Designing a minibinder against a Campylobacterota cytochrome C

The starting design was a 66-residue minibinder with three helices and many acidic side chains. It had no reliably predicted position on its target, a cytochrome C from a Campylobacterota bacterium. All structures and outcomes here were computed, not measured.

Target sequence: MKKLLSLLLLVSFTLFAANYDKQLERKFKLPENFKENLSAEMFDLQSKMNQVLEGISRGKWQMLQSVADEMSQNYILKQKMSYQDKKYLKRYLPKGFIALDRYFHELAGEMAQAAKKKDAKVVLEKYQGMIKSCMECHAQYADYRFTEFKGFEIKNTIPKKFYKLPDEWR

Starting binder sequence: GEPITIDNMTQEQDNLVDDIEYLAYDIMDIEEDLALEILDSLGVDSLTLEELKEIKEILEEIKENQ

In silico complex, binder last:
């Protein structure tokens, strides 16, 4: 107990000093081509989320399933990348960003399966979770761009397993 | 030892950082302040390999005592 407490205090002091310098460096090192590719994906996702709304409201089950499957399988952080590119992305991206992105795309896959069964209740539940994920990500990581979310509180509901990086990122 | 940097870390050292991040999130519900402090401090150019090993040991000990 005393040894563990002493170690925690020592680690906390060291971590505080290190954290201050690292945060400043992280802000300025995110690769520009990643920002460009992420922006393009955000426009594509908005279009697909609009198509999901049309599918839900008009009963276009096959179209809804297809769009949701596409969102689940084809996104920038799932694509094959070199180890070096992955190393820089996972060190420069906010720690919860990757987890939230993976969770969003998992919800899309679950929504596609629900649409296949015409399970409207589960479709609506997953769509709501996807919208919340958009708002949470924009409020936490892009408040400079989405200023109306400043001070917006969203509880983190991401299952713990999404914080463990997939083997292909190791 | 010298601080680990993005440019000088081996894949094994990079995996150590990944393990620490996951462990911090795993214990978030019981040691929130410590987990957040560790996550805020995990970045580039500030921690040595020895410091990272010590952090991992502390996190593993906390998890085992749940």
């Amino acid at each position: 107990m005393k040894k563990l407490l002493s170690l925690l205090l020592l680690v906390s002091f060291t971590l505080f000093a290190a954290n201050y310098d690292k945060q400043l460096e992280r802000k300025f090192k995110l690769p520009e081509n990643f920002k460009e590719n992420l922006s393009a994906e955000m426009f594509d996702l908005q279009s697909k989320m609009n198509q999901v709304l049309e599918g839900i409201s008009r009963g276009k089950w096959q179209m809804l399933q297809s769009v949701a499957d596409e969102m689940s399988q084809n996104y920038i952080l799932k694509q094959k990348m070199s180890y070096q590119d992955k190393k820089y992305l996972k060190r420069y991206l906010p720690k919860g960003f990757i987890a939230l992105d993976r969770y969003f795309h998992e919800l899309a896959g679950e929504m596609a399966q629900a649409a296949k069964k015409k399970d409207a209740k589960v479709v609506l539940e997953k769509y709501q979770g996807m919208i919340k994920s958009c708002m949470e990500c924009h409020a936490q990581y892009a408040d400079y761009r989405f200023t109306e979310f400043k001070g917006f509180e969203i509880k983190n509901t991401i299952p713990k397993k999404f914080y463990k990086l997939p083997d292909e990122w190791r | 030892g010298e601080p680990i940097t993005i440019d000088n870390m081996t894949q094994e050292q990079d995996n150590l950082v990944d393990d620490i991040e996951y462990l911090a999130y795993d214990i978030m519900d019981i040691e929130e302040d410590l987990a957040l402090e560790i996550l805020d401090s995990l970045g580039v150019d500030s921690l040595t390999l020895e410091e990272l090993k010590e952090i991992k040991e502390i996190l593993e000990e906390i998890k085992e005592n749940q």

Each round altered the current lead, the best design up to that point, and was judged against it.

Round 1 introduced p.Asp40Glu in the binder's second helix, where the original aspartate had no assignable partner. The variant was predicted to bind about as well as the starting design. Glu40 kept the negative charge and added reach but found no stable contact, and the substitution was dropped.

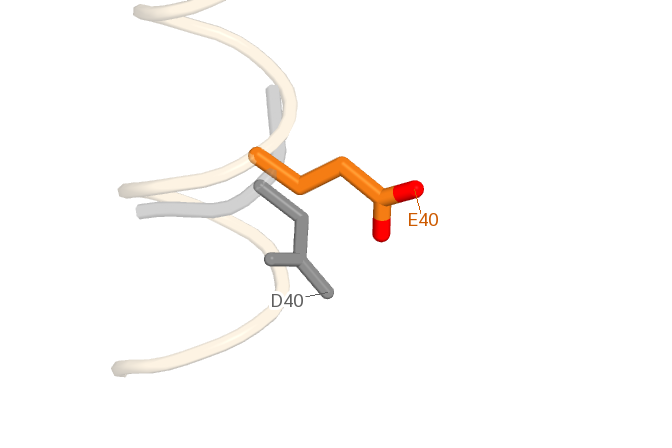
The p.Asp40Glu site, old binder laid onto the new pose, with the old side chain gray and the new one orange; target residues, blue in close-ups, are too distant to be drawn here. Here and below, any dashes link polar atoms that lie close in one sampled model; the description keeps to bonds found in a majority of the models.

Round 2 combined p.Ile38Ala in the second helix with p.Glu51Gln in the third. Neither original residue had known contacts. Predicted association was on par with the current lead. Trimming a hydrophobic side chain and removing a charge left the binder's position just as uncertain, and neither change was kept.

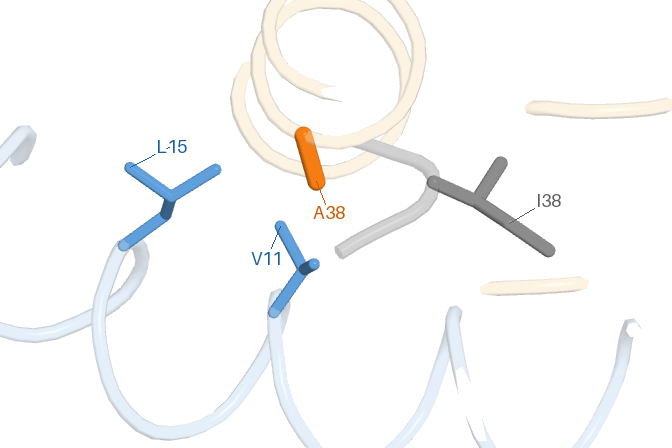
The p.Ile38Ala site with target Val11 and Leu15, old binder laid onto the new pose.

Round 3 tested p.Ile6Phe at a loop position whose partners were likewise undefined. The binder was expected to hold the target about as tightly as before. The new ring lay against target Lys87, Tyr88 and Arg91, but this local packing was apparently insufficient to help, and Ile6 stayed.

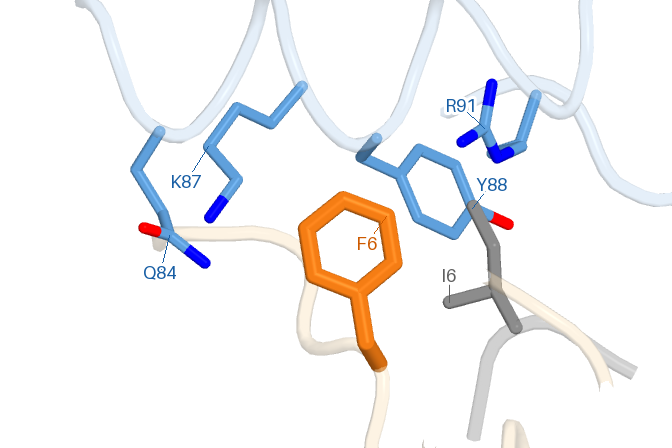
The p.Ile6Phe site with target Gln84, Lys87, Tyr88 and Arg91, old binder laid onto the new pose.

Round 4 assessed p.Leu39Ala in the second helix, again with no established contacts to compare. In the prediction it performed like the current lead. Ala39 made no lasting contact and was not adopted. A tie with a poorly placed binder said little about what a position might contribute in a settled complex.

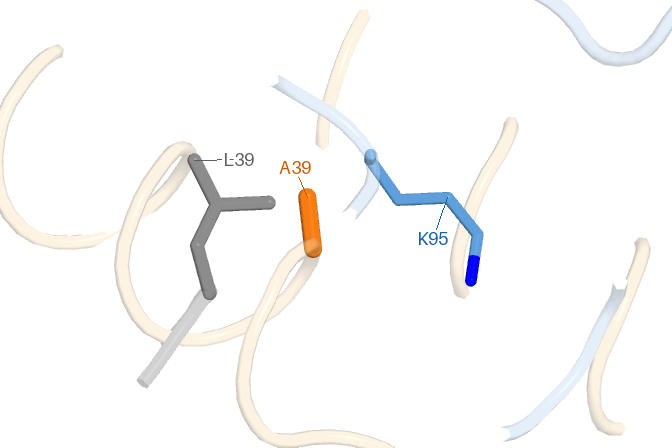
The p.Leu39Ala site with target Lys95.

Round 5 introduced p.Tyr22Asp in the first helix, where the tyrosine had no reliable placement against the target. The variant was predicted to bind far better and became the current lead. Asp22 formed salt bridges with target Lys164 and Arg170. A compact carboxylate facing these positive side chains probably supplied an anchor that the bulky, neutral ring could not.

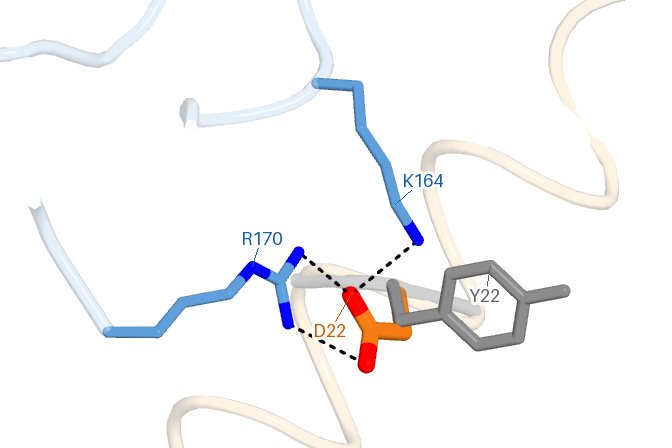
The p.Tyr22Asp site with target Lys164 and Arg170, old binder laid onto the new pose.

Round 6 paired p.Glu37Met with p.Leu47Tyr. Glu37, in the second helix, had grazed target Leu15 and Lys22, while Leu47, in a loop, had rested on target Ala18. Predicted association was disfavored relative to the current lead. Both new side chains packed against target Leu15, and Tyr47 also met Ala18. Although other contacts appeared nearby, binder Glu31, Leu34 and Asp40 lost their packing on target Leu8, Val11 and Lys22, respectively. The added bulk may have displaced useful contacts, and the pair was discarded.

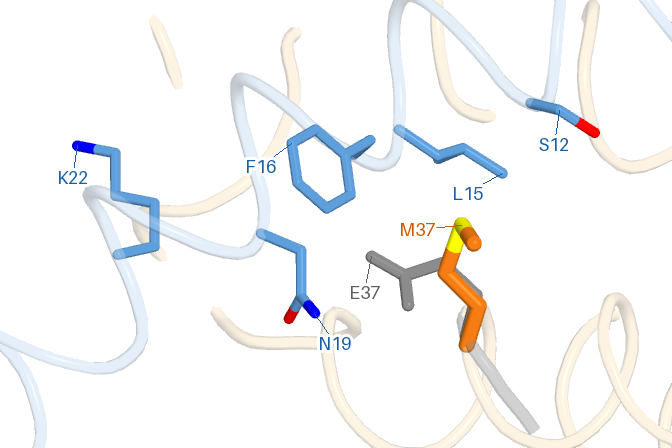
The p.Glu37Met site with target Ser12, Leu15, Phe16, Asn19 and Lys22.

Round 7 tested p.Asp22Trp, replacing the acid that bridged to target Lys164 and Arg170. The binder was predicted to hold the target less tightly, so Asp22 stayed. Trp22 lay against target Lys160 and Lys164, the pose shifted, and binder Glu31, Leu34 and Asp40 again lost packing. Together with the original tyrosine, this suggested that aromatic surface was a poor substitute for the aspartate's charge pairing.

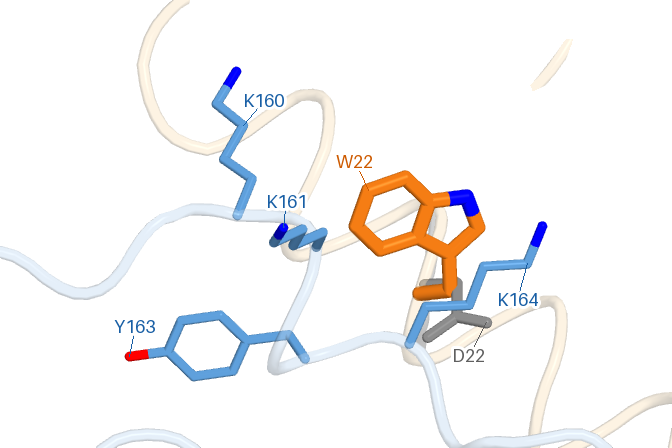
The p.Asp22Trp site with target Lys160, Lys161, Tyr163 and Lys164, old binder laid onto the new pose.

Round 8 assessed p.Asp22Glu with p.Glu31Val, altering both the salt-bridging aspartate and a loop residue that had packed on target Leu8. The variant fell far below the current lead in the prediction and was set aside. It adopted a different pose, with Glu22 hydrogen-bonded to target Tyr83 and Val31 against target Ser12 and Phe16. Keeping a negative charge at position 22 had not preserved the arrangement, but either the longer acid or the new hydrophobic residue could have been responsible.

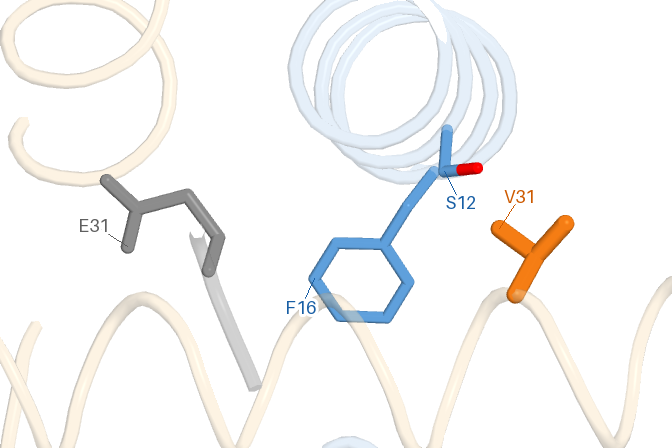
The p.Glu31Val site with target Ser12 and Phe16, old binder laid onto the new pose.

Round 9 made two loop substitutions, p.Met9Leu and p.Glu31Asp. The old residues had touched target Arg91 and Leu8, respectively. The variant was predicted to bind worse and was not kept. Leu9 still packed on Arg91, whereas Asp31 had no stable partner, and binder Ile62 lost contact with target Leu4. The shorter acid may have lacked the reach to meet Leu8, though its effect was not isolated.

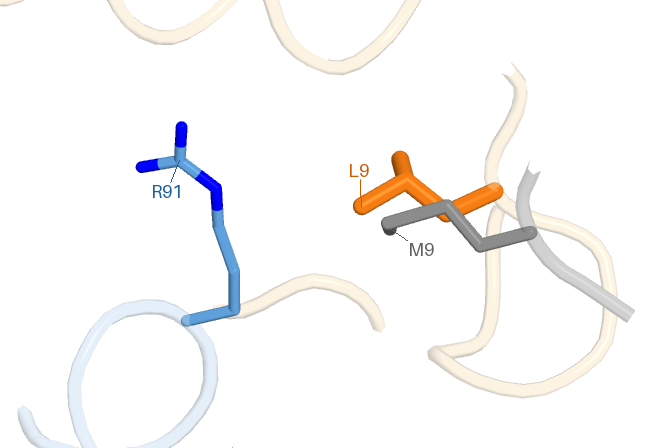
The p.Met9Leu site with target Arg91.

Round 10 combined p.Met28Ser in the first helix with p.Ile58Met in the third. Met28 had packed on target Lys160 and Tyr163, and Ile58 on target Leu7 and Val11. Predicted association was strongly disfavored, leaving the current lead unchanged. Met58 retained the old partners and added target Leu8, but Ser28 only brushed Lys160. Binder Asp45 also came close to target Glu25, a like charge. Lost packing and repulsion were both plausible costs, and neither substitution could be singled out.

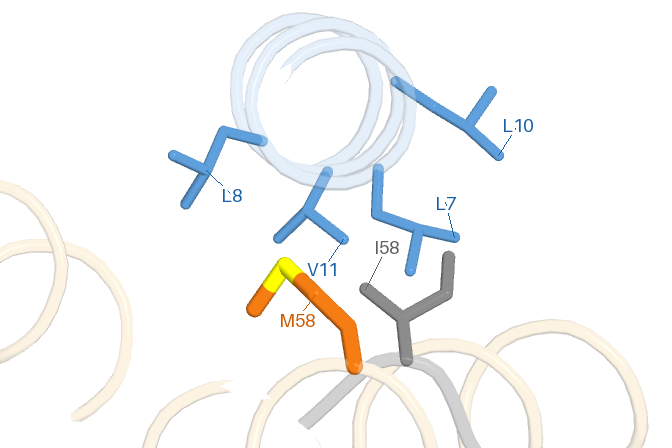
The p.Ile58Met site with target Leu7, Leu8, Leu10 and Val11.

Round 11 introduced p.Ser46Thr and p.Leu47Gln, at neighboring loop positions that had both rested on target Ala18. The binder was predicted to hold the target more tightly, and both substitutions entered the current lead. Neither new residue made a stable contact, and binder Ser41 and Ile62 lost packing on target Tyr20 and Leu4, so the contacts did not explain the gain. A polar glutamine may simply have suited an exposed loop better than leucine.

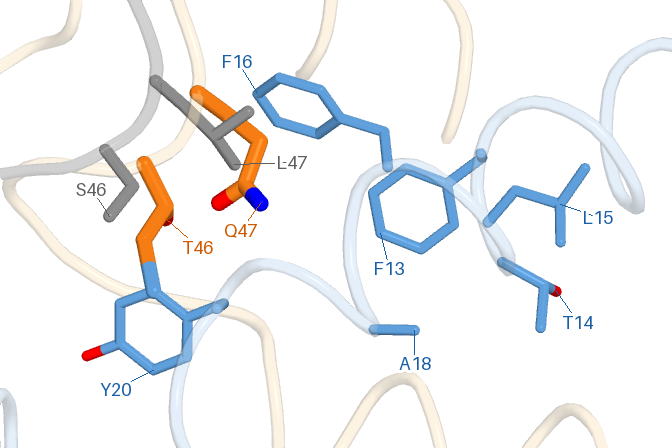
The p.Ser46Thr and p.Leu47Gln sites with target Phe13, Thr14, Leu15, Phe16, Ala18 and Tyr20.

Round 12 assessed p.Ser41Ala in the second helix, where the serine now had no consistent target partner. The prediction placed it far below the current lead, and Ser41 was retained. Ala41 grazed target Leu15, Ala18 and Asn19. Farther away, binder Asp22 lost its salt bridge to target Lys164, and binder Tyr25 its packing on target Tyr163. The serine hydroxyl may have supported the binder's local shape, but the contacts did not show why so small a change reached so far.

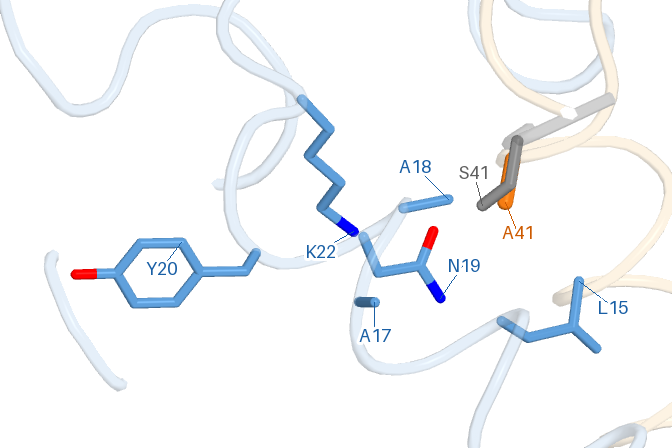
The p.Ser41Ala site with target Leu15, Ala17, Ala18, Asn19, Tyr20 and Lys22.

Round 13 paired p.Tyr25Asp with p.Gln47Leu. Tyr25, in the first helix, had packed on target Lys160, Tyr163 and Lys164 and hydrogen-bonded to the backbone of Lys160, while Gln47 had no stable partner. The variant was predicted to bind far worse and was rejected. Leu47 returned to target Ala18, but Asp25 only skimmed target Lys164 and Arg170, and binder Asp22, Met28 and Asp29 each lost an interaction. An acid near basic residues probably could not replace the ring's broad packing, although the restored leucine may have shared the cost.

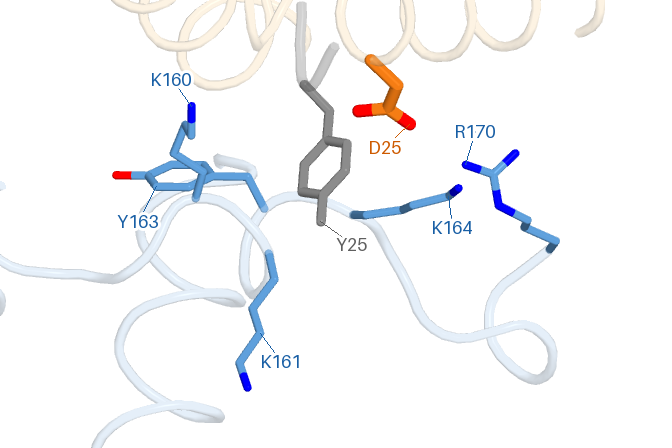
The p.Tyr25Asp site with target Lys160, Lys161, Tyr163, Lys164 and Arg170.

Round 14 tested p.Val17Tyr in the first helix, where valine had packed on target Arg91. Predicted association was favored, and the variant became the current lead. Tyr17 kept the same partner. Binder Met9 also gained packing on Arg91, and binder Val44 formed a backbone-to-backbone hydrogen bond with it, while binder Ile6 lost that contact and binder Asp45 lost a hydrogen bond to target Tyr92. An aromatic face can lie along an arginine side chain, and it may have seated Arg91 better than the small valine had.

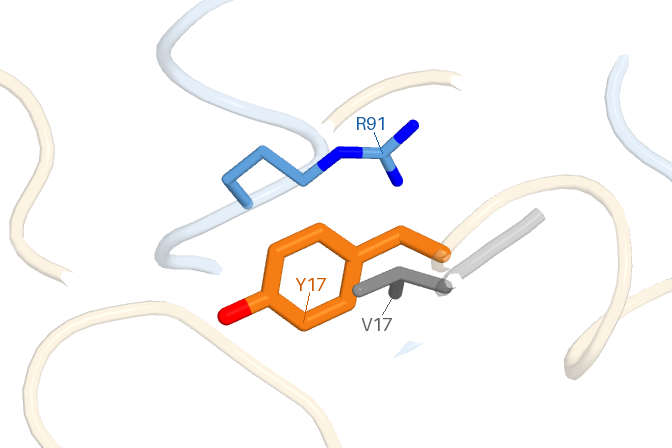
The p.Val17Tyr site with target Arg91.

Round 15 introduced p.Met28Gly, removing the side chain that lay against target Lys160 and Tyr163. The binder was expected to hold the target far less tightly, so Met28 stayed. Gly28 hardly reached Lys160, and binder Leu39 lost both its backbone hydrogen bond to target Lys95 and its packing on Tyr163. As with the earlier serine, a small residue gave up the methionine's packing. This lone substitution supported a need for hydrophobic bulk here, though glycine could also have loosened the helix.

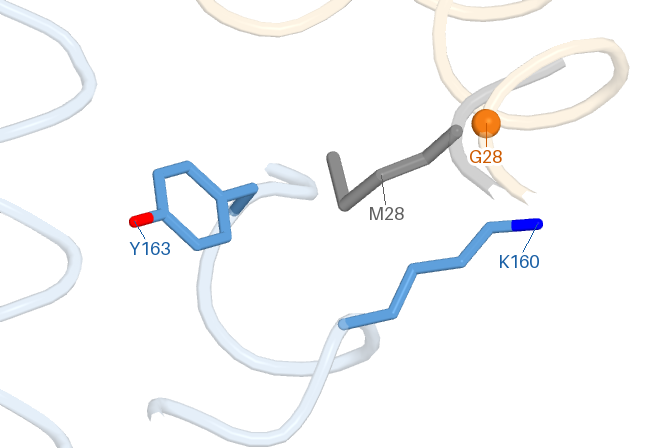
The p.Met28Gly site with target Lys160 and Tyr163.

Round 16 assessed p.Leu42Tyr at a loop position with no persistent target contact. It was predicted to underperform the current lead by a wide margin and was dropped. Tyr42 made only glancing contact with target Lys22, and nearby binder Val44 lost its backbone hydrogen bond to target Arg91. The leucine may have helped shape the loop that presented this bond.

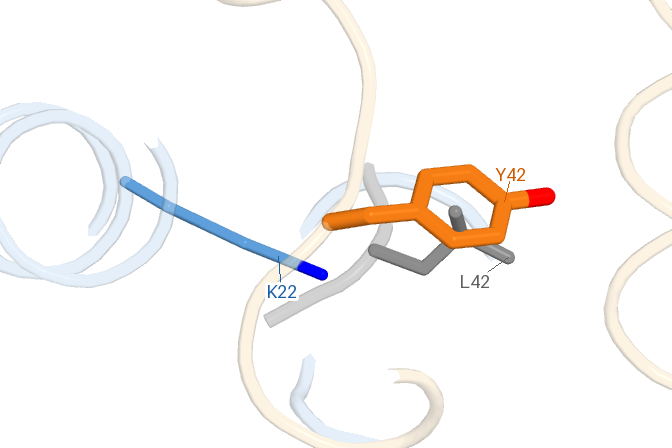
The p.Leu42Tyr site with target Lys22.

Round 17 tested p.Ile6Met, replacing a loop residue that had packed on target Tyr88 and Tyr92. The variant was predicted to bind worse, and Ile6 was kept. Met6 retained both partners and added target Arg91, so the contacts offered no clear explanation. The stiffer, branched isoleucine may have fitted the rings better.

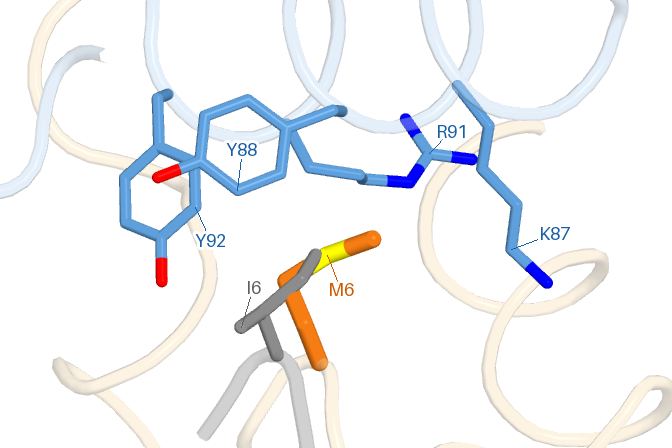
The p.Ile6Met site with target Lys87, Tyr88, Arg91 and Tyr92.

The best design overall came from round 14 and carried p.Val17Tyr, p.Tyr22Asp, p.Ser46Thr and p.Leu47Gln. It had a confidently modelled interface and was predicted to bind far better than the starting design.

Final binder sequence: GEPITIDNMTQEQDNLYDDIEDLAYDIMDIEEDLALEILDSLGVDTQTLEELKEIKEILEEIKENQ

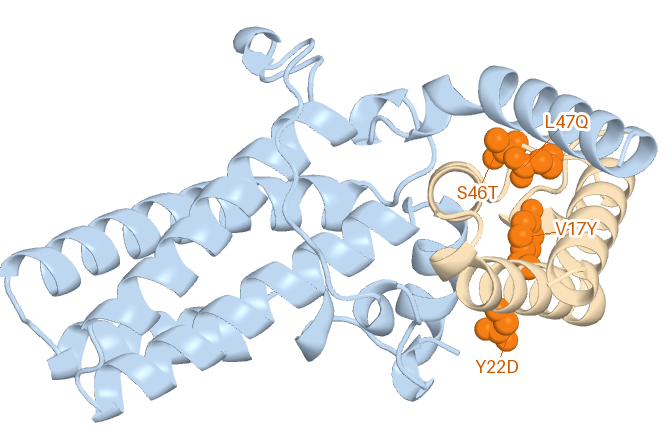
The whole final complex, with the target pale blue, the binder pale orange and side chains that differ from the start shown as orange spheres.

Against this target, the predictions favored a first helix that combined acids with substantial packing side chains. The clearest preference was for aspartate over an aromatic residue at binder position 22, which paired with target Arg170 in the final model. Binder Asp14, Asp18, Glu21 and Asp29, none of them varied, formed further salt bridges among target Lys87, Lys90, Arg91, Lys95 and Lys160. Alongside these charges, the predictions favored binder Tyr17 against target Arg91, and binder Tyr25 and Met28 against target Lys160 and Tyr163.

Elsewhere in the model, hydrophobic binder residues met matching surfaces: Ile6 on target Tyr88 and Tyr92, Leu36 and Leu39 on target Tyr163, and Leu34 and Ile58 on target Val11. Binder Asp40 paired with target Lys22 and hydrogen-bonded to target Gly96, Gln140 and Tyr141, while binder Leu39 and Val44 supplied backbone hydrogen bonds.

The predictions also favored keeping binder Ser41, Leu42 and the Thr46 and Gln47 pair, although none touched the target steadily. They argued against shrinking binder position 28, placing tyrosine at 42 or methionine at 6, and, less certainly because the changes came in pairs, altering Tyr25 or Glu31. Extra local contact often accompanied a poorer prediction, and the favored design was one that held its charge pairs and its packing together.